Biochemist: The target is the plasmid mobilization protein from Paracoccus fontiphilus: MARAGDGAARSAARQRTRIIRVRVTPAEQDRIVAAASRSGHASVAGYLRDRGLLGPRAHRPSAAVIGELGIIGSLLTTAADLLDQKGEDEAALRCRDGSHRIIGLQHLLMGEA

The starting design is a 75-residue minibinder: MTEEEFYKEILKEDNKKLKKKGLEKFTEGMIHTVSGYTGKPYKELKEEVEKAKKNLKSEEELIKYLVKLFKKIKK

Predicted complex (target, then binder):
């Protein structure tokens, strides 16, 4: 049984060539498969990757996501200020537009009263 | 989703460590948003929030305070 050679021989492209193994009960498997189907992902593997990469509770509003958006928006504002100082008016405008769109996303995720 | 529904959703997190980290990131992000939009230095605004936080009795009150700050910049 050539366990070490199976992955290495087929991973020449090196895109998504690694495997994470997780043991599940039959009931857990059924629930995961059903959740992946309801989410519209093409595969269970894709569903699991999206869940893991976005963090816990990615399917509902997340305080952490809203926070990260704020940090990103602030970076865009800083970049816009620097671009203005350098006379790069079009690029600065695009960064400011990006910052405003970030704020709009924060409003959307927090809801409107 | 209403603002009240938002409070309830993020407070539903059962894992205390994830809830704490999420609220910390939310706080940091809200301060950054307000700082960037108003031009007020991040450090000064953070100090104001930390001072106000001492008088807040719950995570819900903190979230409401930060949301109030955030909504002021849209008006």
């Amino acid at each position: 049984m050539a366990r070490a050679g199976d992955g290495a021989a087929r991973s020449a492209a090196r895109q998504r060539t690694r495997i994470i193994r997780v043991r599940v009960t039959p009931a857990e498997q059924d629930r995961i498969v059903a959740a992946a189907s309801r989410s519209g992902h093409a595969s269970v593997a894709g569903y699991l990757r999206d869940r893991g990469l976005l963090g816990p509770r990615a399917h509902r509003p997340s305080a952490a996501v809203i926070g990260e958006l704020g940090i990103i928006g602030s970076l865009l504002t800083t970049a816009a200020d620097l671009l203005d100082q350098k006379g790069e008016d079009e690029a600065a405008l695009r960064c400011r537009d990006g910052s405003h769109r970030i704020i709009g996303l924060q409003h959307l995720l927090m809801g409107e009263a | 989703m209403t603002e009240e529904e938002f409070y309830k959703e993020i407070l539903k997190e059962d894992n205390k460590k994830l809830k704490k980290k999420g609220l910390e990131k939310f706080t940091e992000g809200m301060i950054h948003t307000v700082s960037g939009y108003t031009g007020k230095p991040y450090k000064e605004l953070k100090e104001e929030v930390e001072k106000a936080k001492k008088n807040l009795k719950s995570e819900e009150e903190l979230i409401k305070y930060l949301v109030k700050l955030f909504k002021k910049i849209k008006k």

All the complexes here are modelled, and the binding outcomes are predictions, not measurements.

The first step is Glu9Asp in the binder. Does that make it stronger or weaker?

Structural biologist: Neither; predicted binding is about the same, so the start remains our working design. Glu9, in helix 1, forms a salt bridge with target Arg60, and the shorter aspartate keeps both the charge and the bridge.

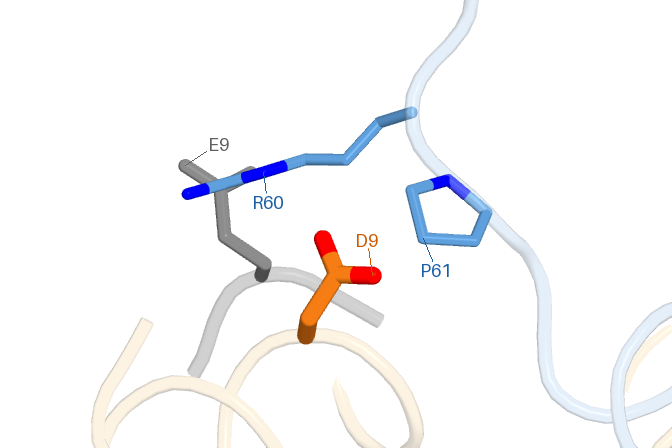
Glu9Asp near target Arg60 and Pro61, with the old side chain gray, the new one orange and target residues blue. In every panel, a dashed line is a polar contact in that particular model; only those that persist from model to model count as bonds in the text.

Biochemist: Should Gly29Asn be avoided?

Structural biologist: Yes, predicted binding drops sharply. Binder Gly29, in helix 2, just brushes target Gly67, Gly70 and Ile71, and the variant has no reliable placement. The helices probably approach too closely there to admit an asparagine.

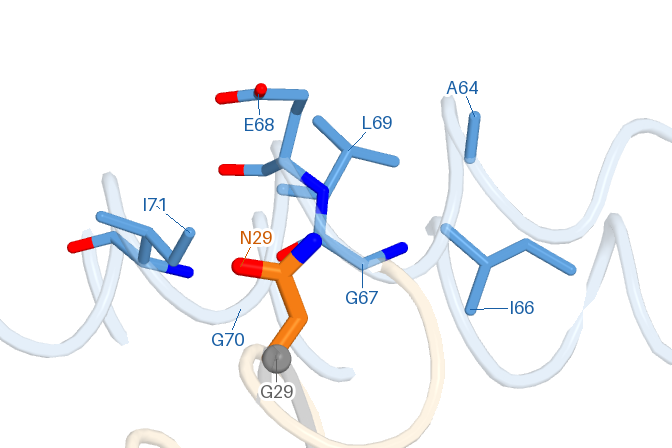
Gly29Asn overlaid on the earlier pose, near target Gly67, Gly70 and Ile71.

Biochemist: Is Lys25Met worse at binding than the working design?

Structural biologist: Yes, it is predicted to be worse. Lys25, in binder helix 2, lies against target Ala64, Gly67, Glu68 and Ile71 and forms a salt bridge with Glu68. With methionine, the binding arrangement is uncertain. It offers a long side chain without the charge, which suggests the bridge matters.

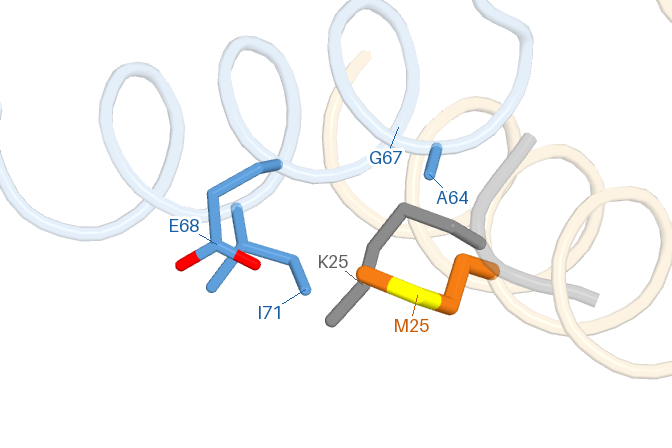
Lys25Met with target Ala64, Gly67, Glu68 and Ile71.

Biochemist: Would you keep Gly29Pro or drop it?

Structural biologist: Drop it; modelled binding suffers badly. Glycine's close approach gives way to no dependable complex. Like asparagine, proline adds bulk where there seems to be little room, and it may also distort helix 2.

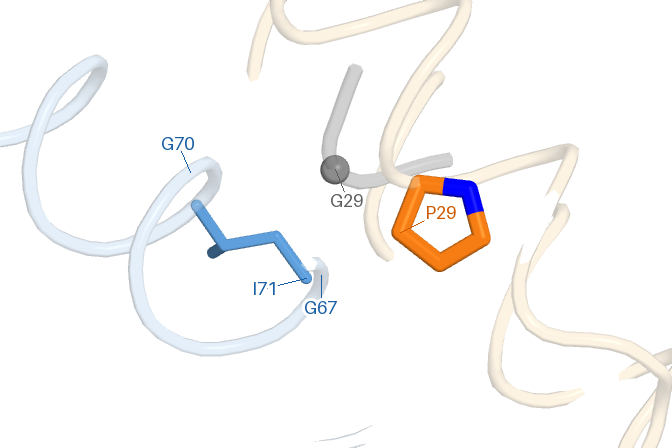
Gly29Pro with target Gly67, Gly70 and Ile71.

Biochemist: How is binding affected by Phe6Tyr together with Tyr37His?

Structural biologist: Negatively, in the prediction. Binder Phe6, in helix 1, rests on target Pro61, Ile66 and Met110, whereas tyrosine holds no consistent contact. In helix 2, Tyr37 touches target His100 and Ile103, and histidine keeps only Ile103. The binder also shifts, and its Met1 leaves target Pro61. Either edit could be responsible.

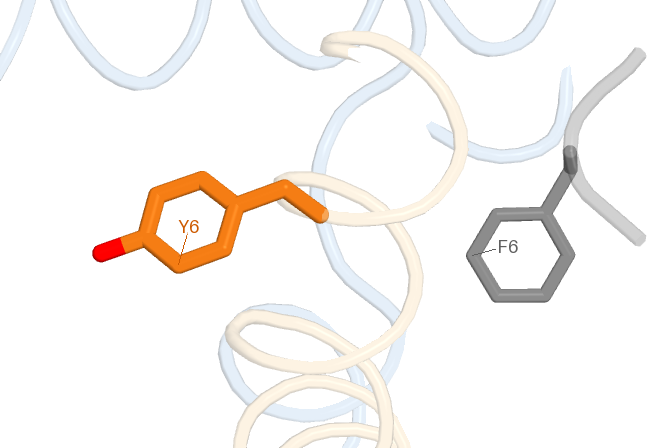
Phe6Tyr with the old binder overlaid on the new pose and no target residue close enough to draw.

Biochemist: Does Phe6Tyr paired with Glu28Arg give a stronger binder or a weaker one?

Structural biologist: A weaker one, by prediction. The working design has Phe6 on its nonpolar patch and Glu28, in helix 2, against target Ile71; the variant cannot be placed with confidence. An added hydroxyl may suit that patch poorly, but neither step isolates Phe6Tyr.

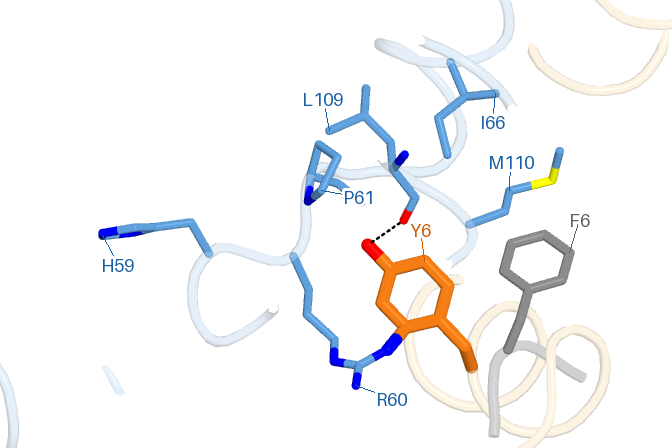
Phe6Tyr near target Pro61, Ile66 and Met110.

Biochemist: Should the combination of Leu23Glu and Phe26Trp be avoided?

Structural biologist: Yes, computed binding falls steeply. Both sit in binder helix 2, where Leu23 has no lasting target contact and Phe26 nestles against target Ala63, Ile66 and Met110. No clear pose emerges afterward. Tryptophan may be too large, or glutamate may unsettle the binder's fold.

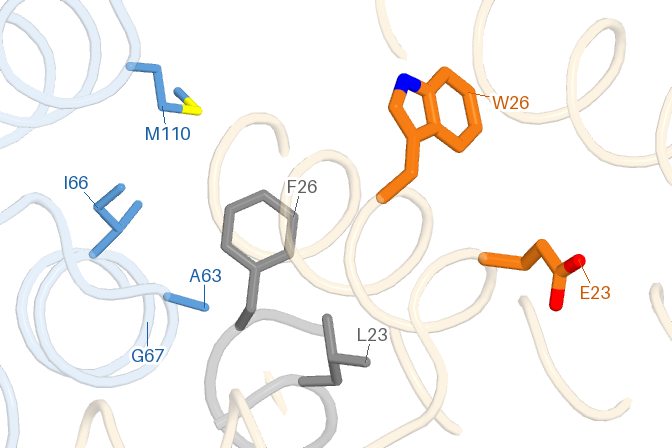
Phe26Trp and Leu23Glu overlaid on the earlier pose, with target Ala63, Ile66, Gly67 and Met110.

Biochemist: Does Tyr37Gln bind worse than the working design?

Structural biologist: No, it is predicted to bind better, and it becomes the working design. Glutamine gives up tyrosine's contact with target His100, keeps Ile103 and adds a hydrogen bond to Ser99. A flexible amide seems to suit this partly polar area, even though binder Lys25 loses touch with target Ile71.

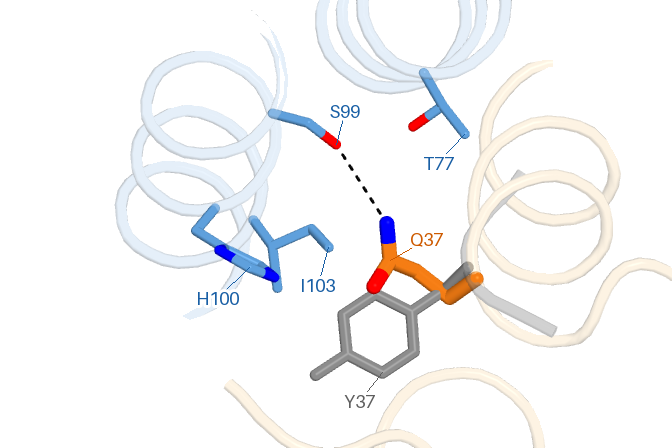
Tyr37Gln with the old binder overlaid on the new pose, near target Thr77, Ser99, His100 and Ile103.

Biochemist: Would you keep Asp14Glu?

Structural biologist: I would drop it; expected binding is far weaker. Asp14 sits in a binder loop with no stable target contact, and the variant's placement is unresolved. The contacts don't explain this loss.

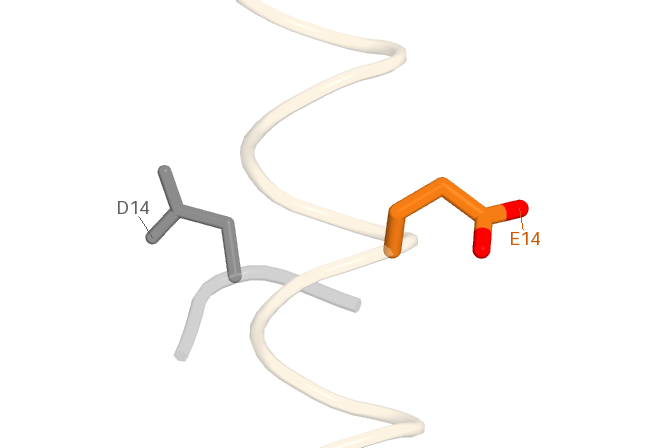
Asp14Glu overlaid on the earlier pose, with no target residue close enough to draw.

Biochemist: What does Lys71Arg do to binding?

Structural biologist: It improves predicted binding, so it joins Gln37 in the working design. Lys71, in binder helix 4, only grazes target His107. Arginine lies against target His107 and Ala113 and hydrogen-bonds to His107 and the Gly111 backbone. Its broad guanidinium group has several donors, which probably lets it span those partners. Elsewhere, binder Glu3 gains a backbone hydrogen bond with target Glu112, while binder Met30 leaves target Met110.

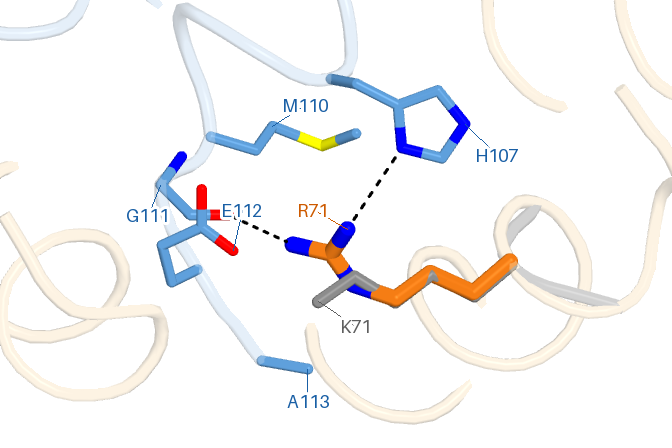
Lys71Arg with the old binder overlaid on the new pose, near target His107, Gly111 and Ala113.

Biochemist: Is the binder stronger or weaker with Ile10Ser and Lys75Met?

Structural biologist: Weaker, as modelled. Ile10, in binder helix 1, touches target Ala63, and serine loses that contact. At the binder's last position, methionine trades lysine's contact with target His107 for His100 and Ile103. The pose moves, binder Met1 leaves target Pro61, and Met1 and Glu3 lose their backbone bonds to target Glu112. Losing the nonpolar isoleucine could be the cause, but the edits aren't separated.

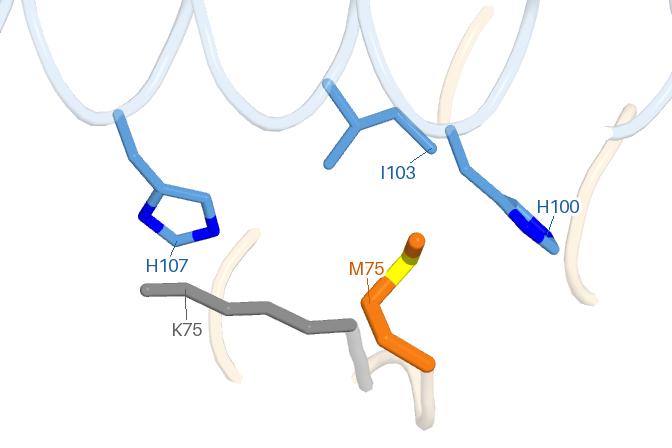
Lys75Met with target His100, Ile103 and His107.

Biochemist: Should Asp14Glu be avoided on the current working design?

Structural biologist: Yes, predicted binding again drops a long way. Binder Asp14 now has a glancing contact with target His41, and the variant has no trustworthy pose. The charge is unchanged, so side-chain length may matter.

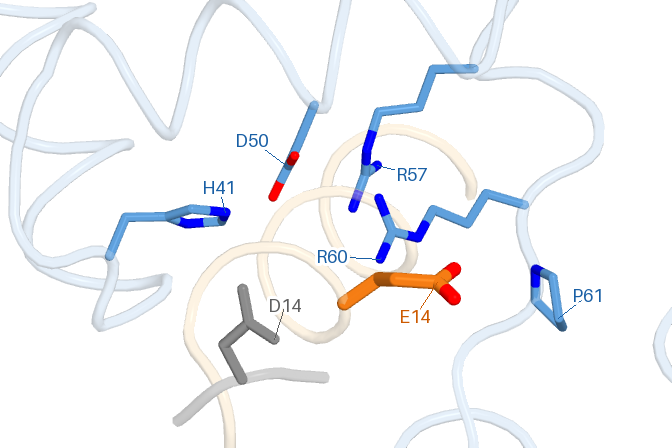
Asp14Glu overlaid on the earlier pose, near target His41, Asp50, Arg57 and Arg60.

Biochemist: Is Asp14Gln worse than the working design?

Structural biologist: Yes, far worse in the prediction, again without a convincing complex. The faint contact with target His41 hardly accounts for that. Both replacements are longer than aspartate, so perhaps the short side chain helps shape the binder's loop.

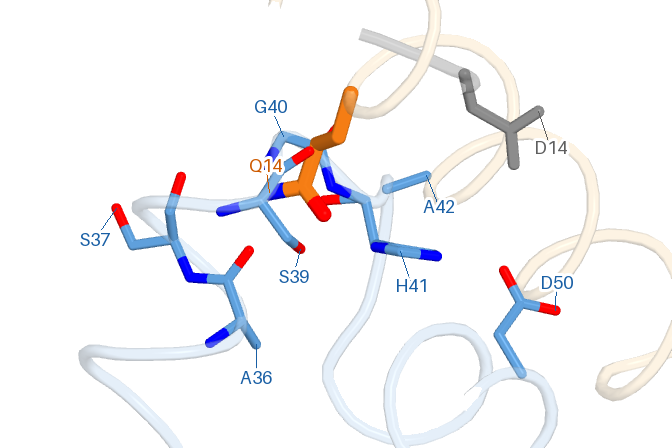
Asp14Gln overlaid on the earlier pose, near target Ser39, Gly40, His41 and Asp50.

Biochemist: Would you keep or drop Arg71Glu?

Structural biologist: Drop it; computed binding suffers greatly. Arginine's hydrogen bonds to target His107 and Gly111 vanish, and glutamate puts a negative charge near target Glu112, where repulsion is plausible. Binder Glu3 and Gln37 also lose hydrogen bonds to target Glu112 and Thr77, respectively, although binder Glu9 gains packing against target Arg60.

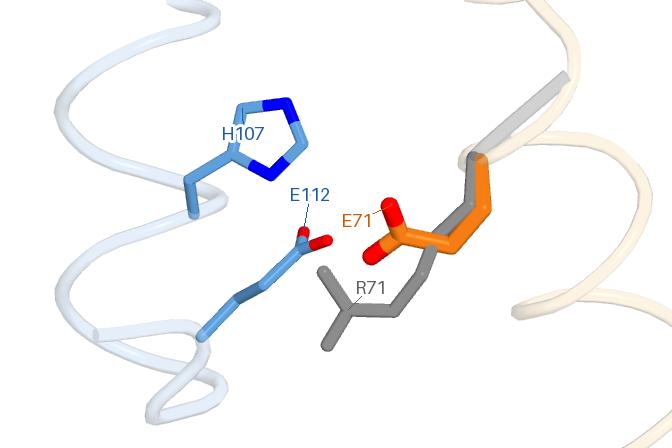
Arg71Glu with the old binder overlaid on the new pose, near target His107 and Glu112.

Biochemist: How do Phe26Tyr and Gln37Trp together affect binding?

Structural biologist: Very negatively, by prediction. Binder Phe26 sits against target Ala63, Ile66 and Met110, while Gln37 bonds to target Thr77 and Ser99 and touches Ile103. The variant can't be reliably positioned. Burying a hydroxyl could be costly, as could swapping the amide for a bulky ring.

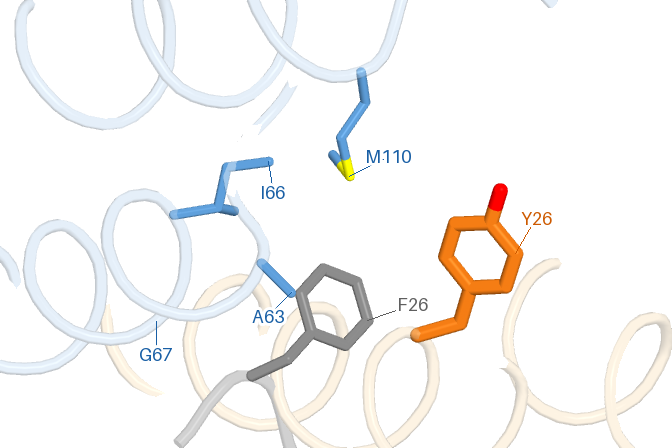
Phe26Tyr overlaid on the earlier pose, with target Ala63, Ile66, Gly67 and Met110.

Biochemist: Which describes Glu9Asp with Lys75Leu, stronger or weaker?

Structural biologist: Stronger, as predicted, and both edits enter the working design. Leucine leaves lysine's partner, target His107, to rest on His100 and Ile103. Aspartate loses glutamate's contacts with target Arg60 and Pro61, including the salt bridge, and binder Met1 and Phe6 also leave Pro61. Glu9Asp alone is neutral in the starting design, so leucine's nonpolar packing is the likelier source of the gain. Methionine reaches the same patch in the weaker Ile10Ser variant, though, so that contact is no guarantee.

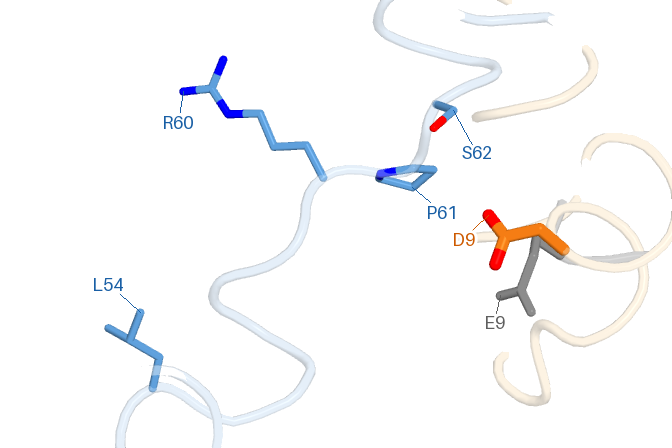
Glu9Asp with target Leu54, Arg60, Pro61 and Ser62.

Biochemist: Should His32Glu with Leu75Arg be avoided?

Structural biologist: Yes, modelled binding drops. In binder helix 2, glutamate keeps histidine's contacts with target Ile71 and Ser74 and adds a hydrogen bond to Ser74. But arginine moves from target His100 and Ile103 to His107, and binder Gln37 loses its bond to target Thr77. Those losses may outweigh the new bond, though neither edit is assessed alone.

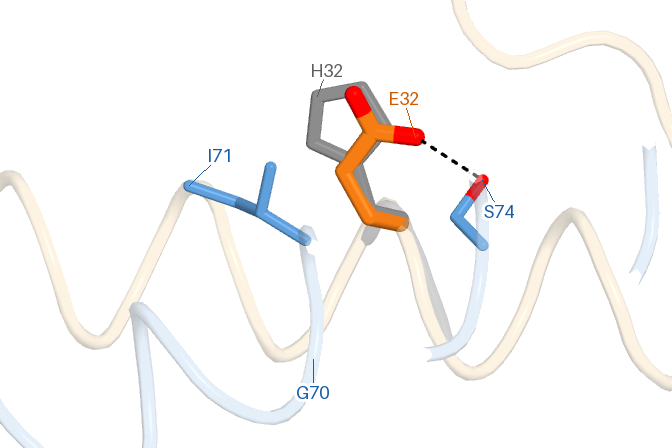
His32Glu with target Gly70, Ile71 and Ser74.

Biochemist: Is Glu3Arg with Val67Ile worse than the working design?

Structural biologist: Yes, it is expected to be much worse. Glu3, in binder helix 1, has a backbone hydrogen bond with target Glu112 and touches Ala113; arginine merely skims target Met110, Gly111 and Glu112. In helix 4, Val67 and its replacement both contact target Met110. The lost bond involves only backbone atoms, so either edit might disturb it indirectly.

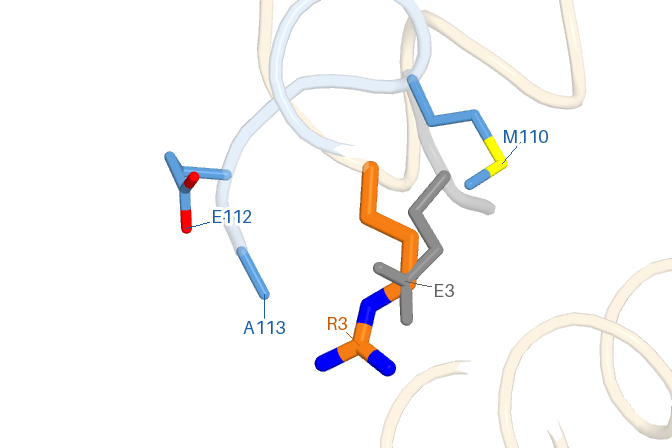
Glu3Arg with target Met110, Glu112 and Ala113.

Biochemist: With Asp9 and Leu75 in the binder, would you keep Arg71Glu or drop it?

Structural biologist: Drop it; predicted binding is again far poorer. Glutamate scarcely reaches target His107, losing arginine's two hydrogen bonds and its contact with target Ala113. Binder Glu3 also detaches from target Glu112 and Ala113. That backbone bond to Glu112 arrives with Arg71 and disappears in both glutamate variants, suggesting that arginine steadies the target's tail.

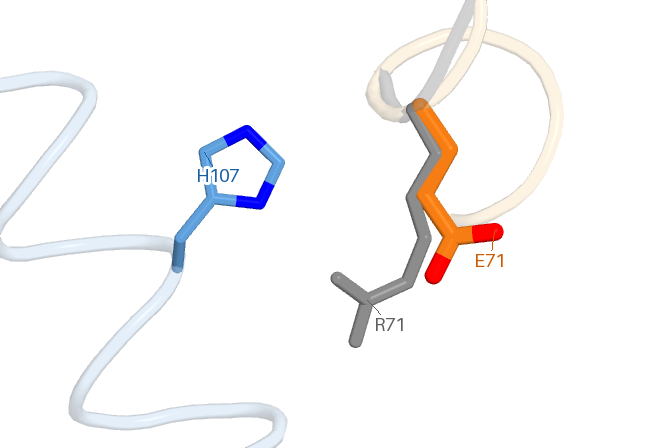
Arg71Glu with the old binder overlaid on the new pose, near target His107.

Biochemist: Which design is best overall?

Structural biologist: The one carrying Glu9Asp, Tyr37Gln, Lys71Arg and Lys75Leu: MTEEEFYKDILKEDNKKLKKKGLEKFTEGMIHTVSGQTGKPYKELKEEVEKAKKNLKSEEELIKYLVKLFRKIKL

It is predicted to bind far better than the start, and its interface is modelled with confidence.

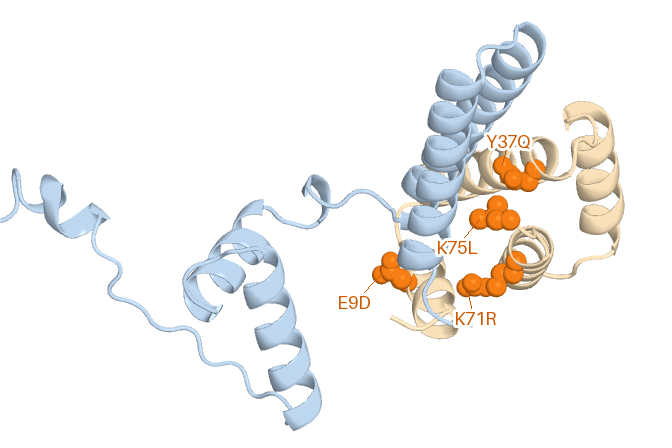
The final complex, with the target pale blue, the binder pale orange and side chains that differ from the start as orange spheres.

Biochemist: So what does this target want from a binder?

Structural biologist: The predictions favor a nonpolar center, with binder Phe6, Ile10, Phe26, Val67 and Phe70 covering target Ala63, Ile66, Ile103 and Met110. Binder Leu75 extends that surface to target His100. Support for these positions comes from contacts and paired edits, so their individual worth is less certain.

Single edits make a clearer case for arginine at binder position 71, bonding to target His107 and the Gly111 backbone; glutamine at 37, within reach of target Thr77 or Ser99; and lysine at 25, opposite target Glu68. They also favor keeping tiny Gly29 where the helices meet, and Asp14 in the binder's loop. The salt bridge from binder position 9 looks dispensable.

The predictions argue against added bulk at binder position 29, longer side chains at 14, loss of charge at 25 and an acid at 71. More tentatively, they disfavor larger or more polar rings in place of the binder's Phe6 and Phe26.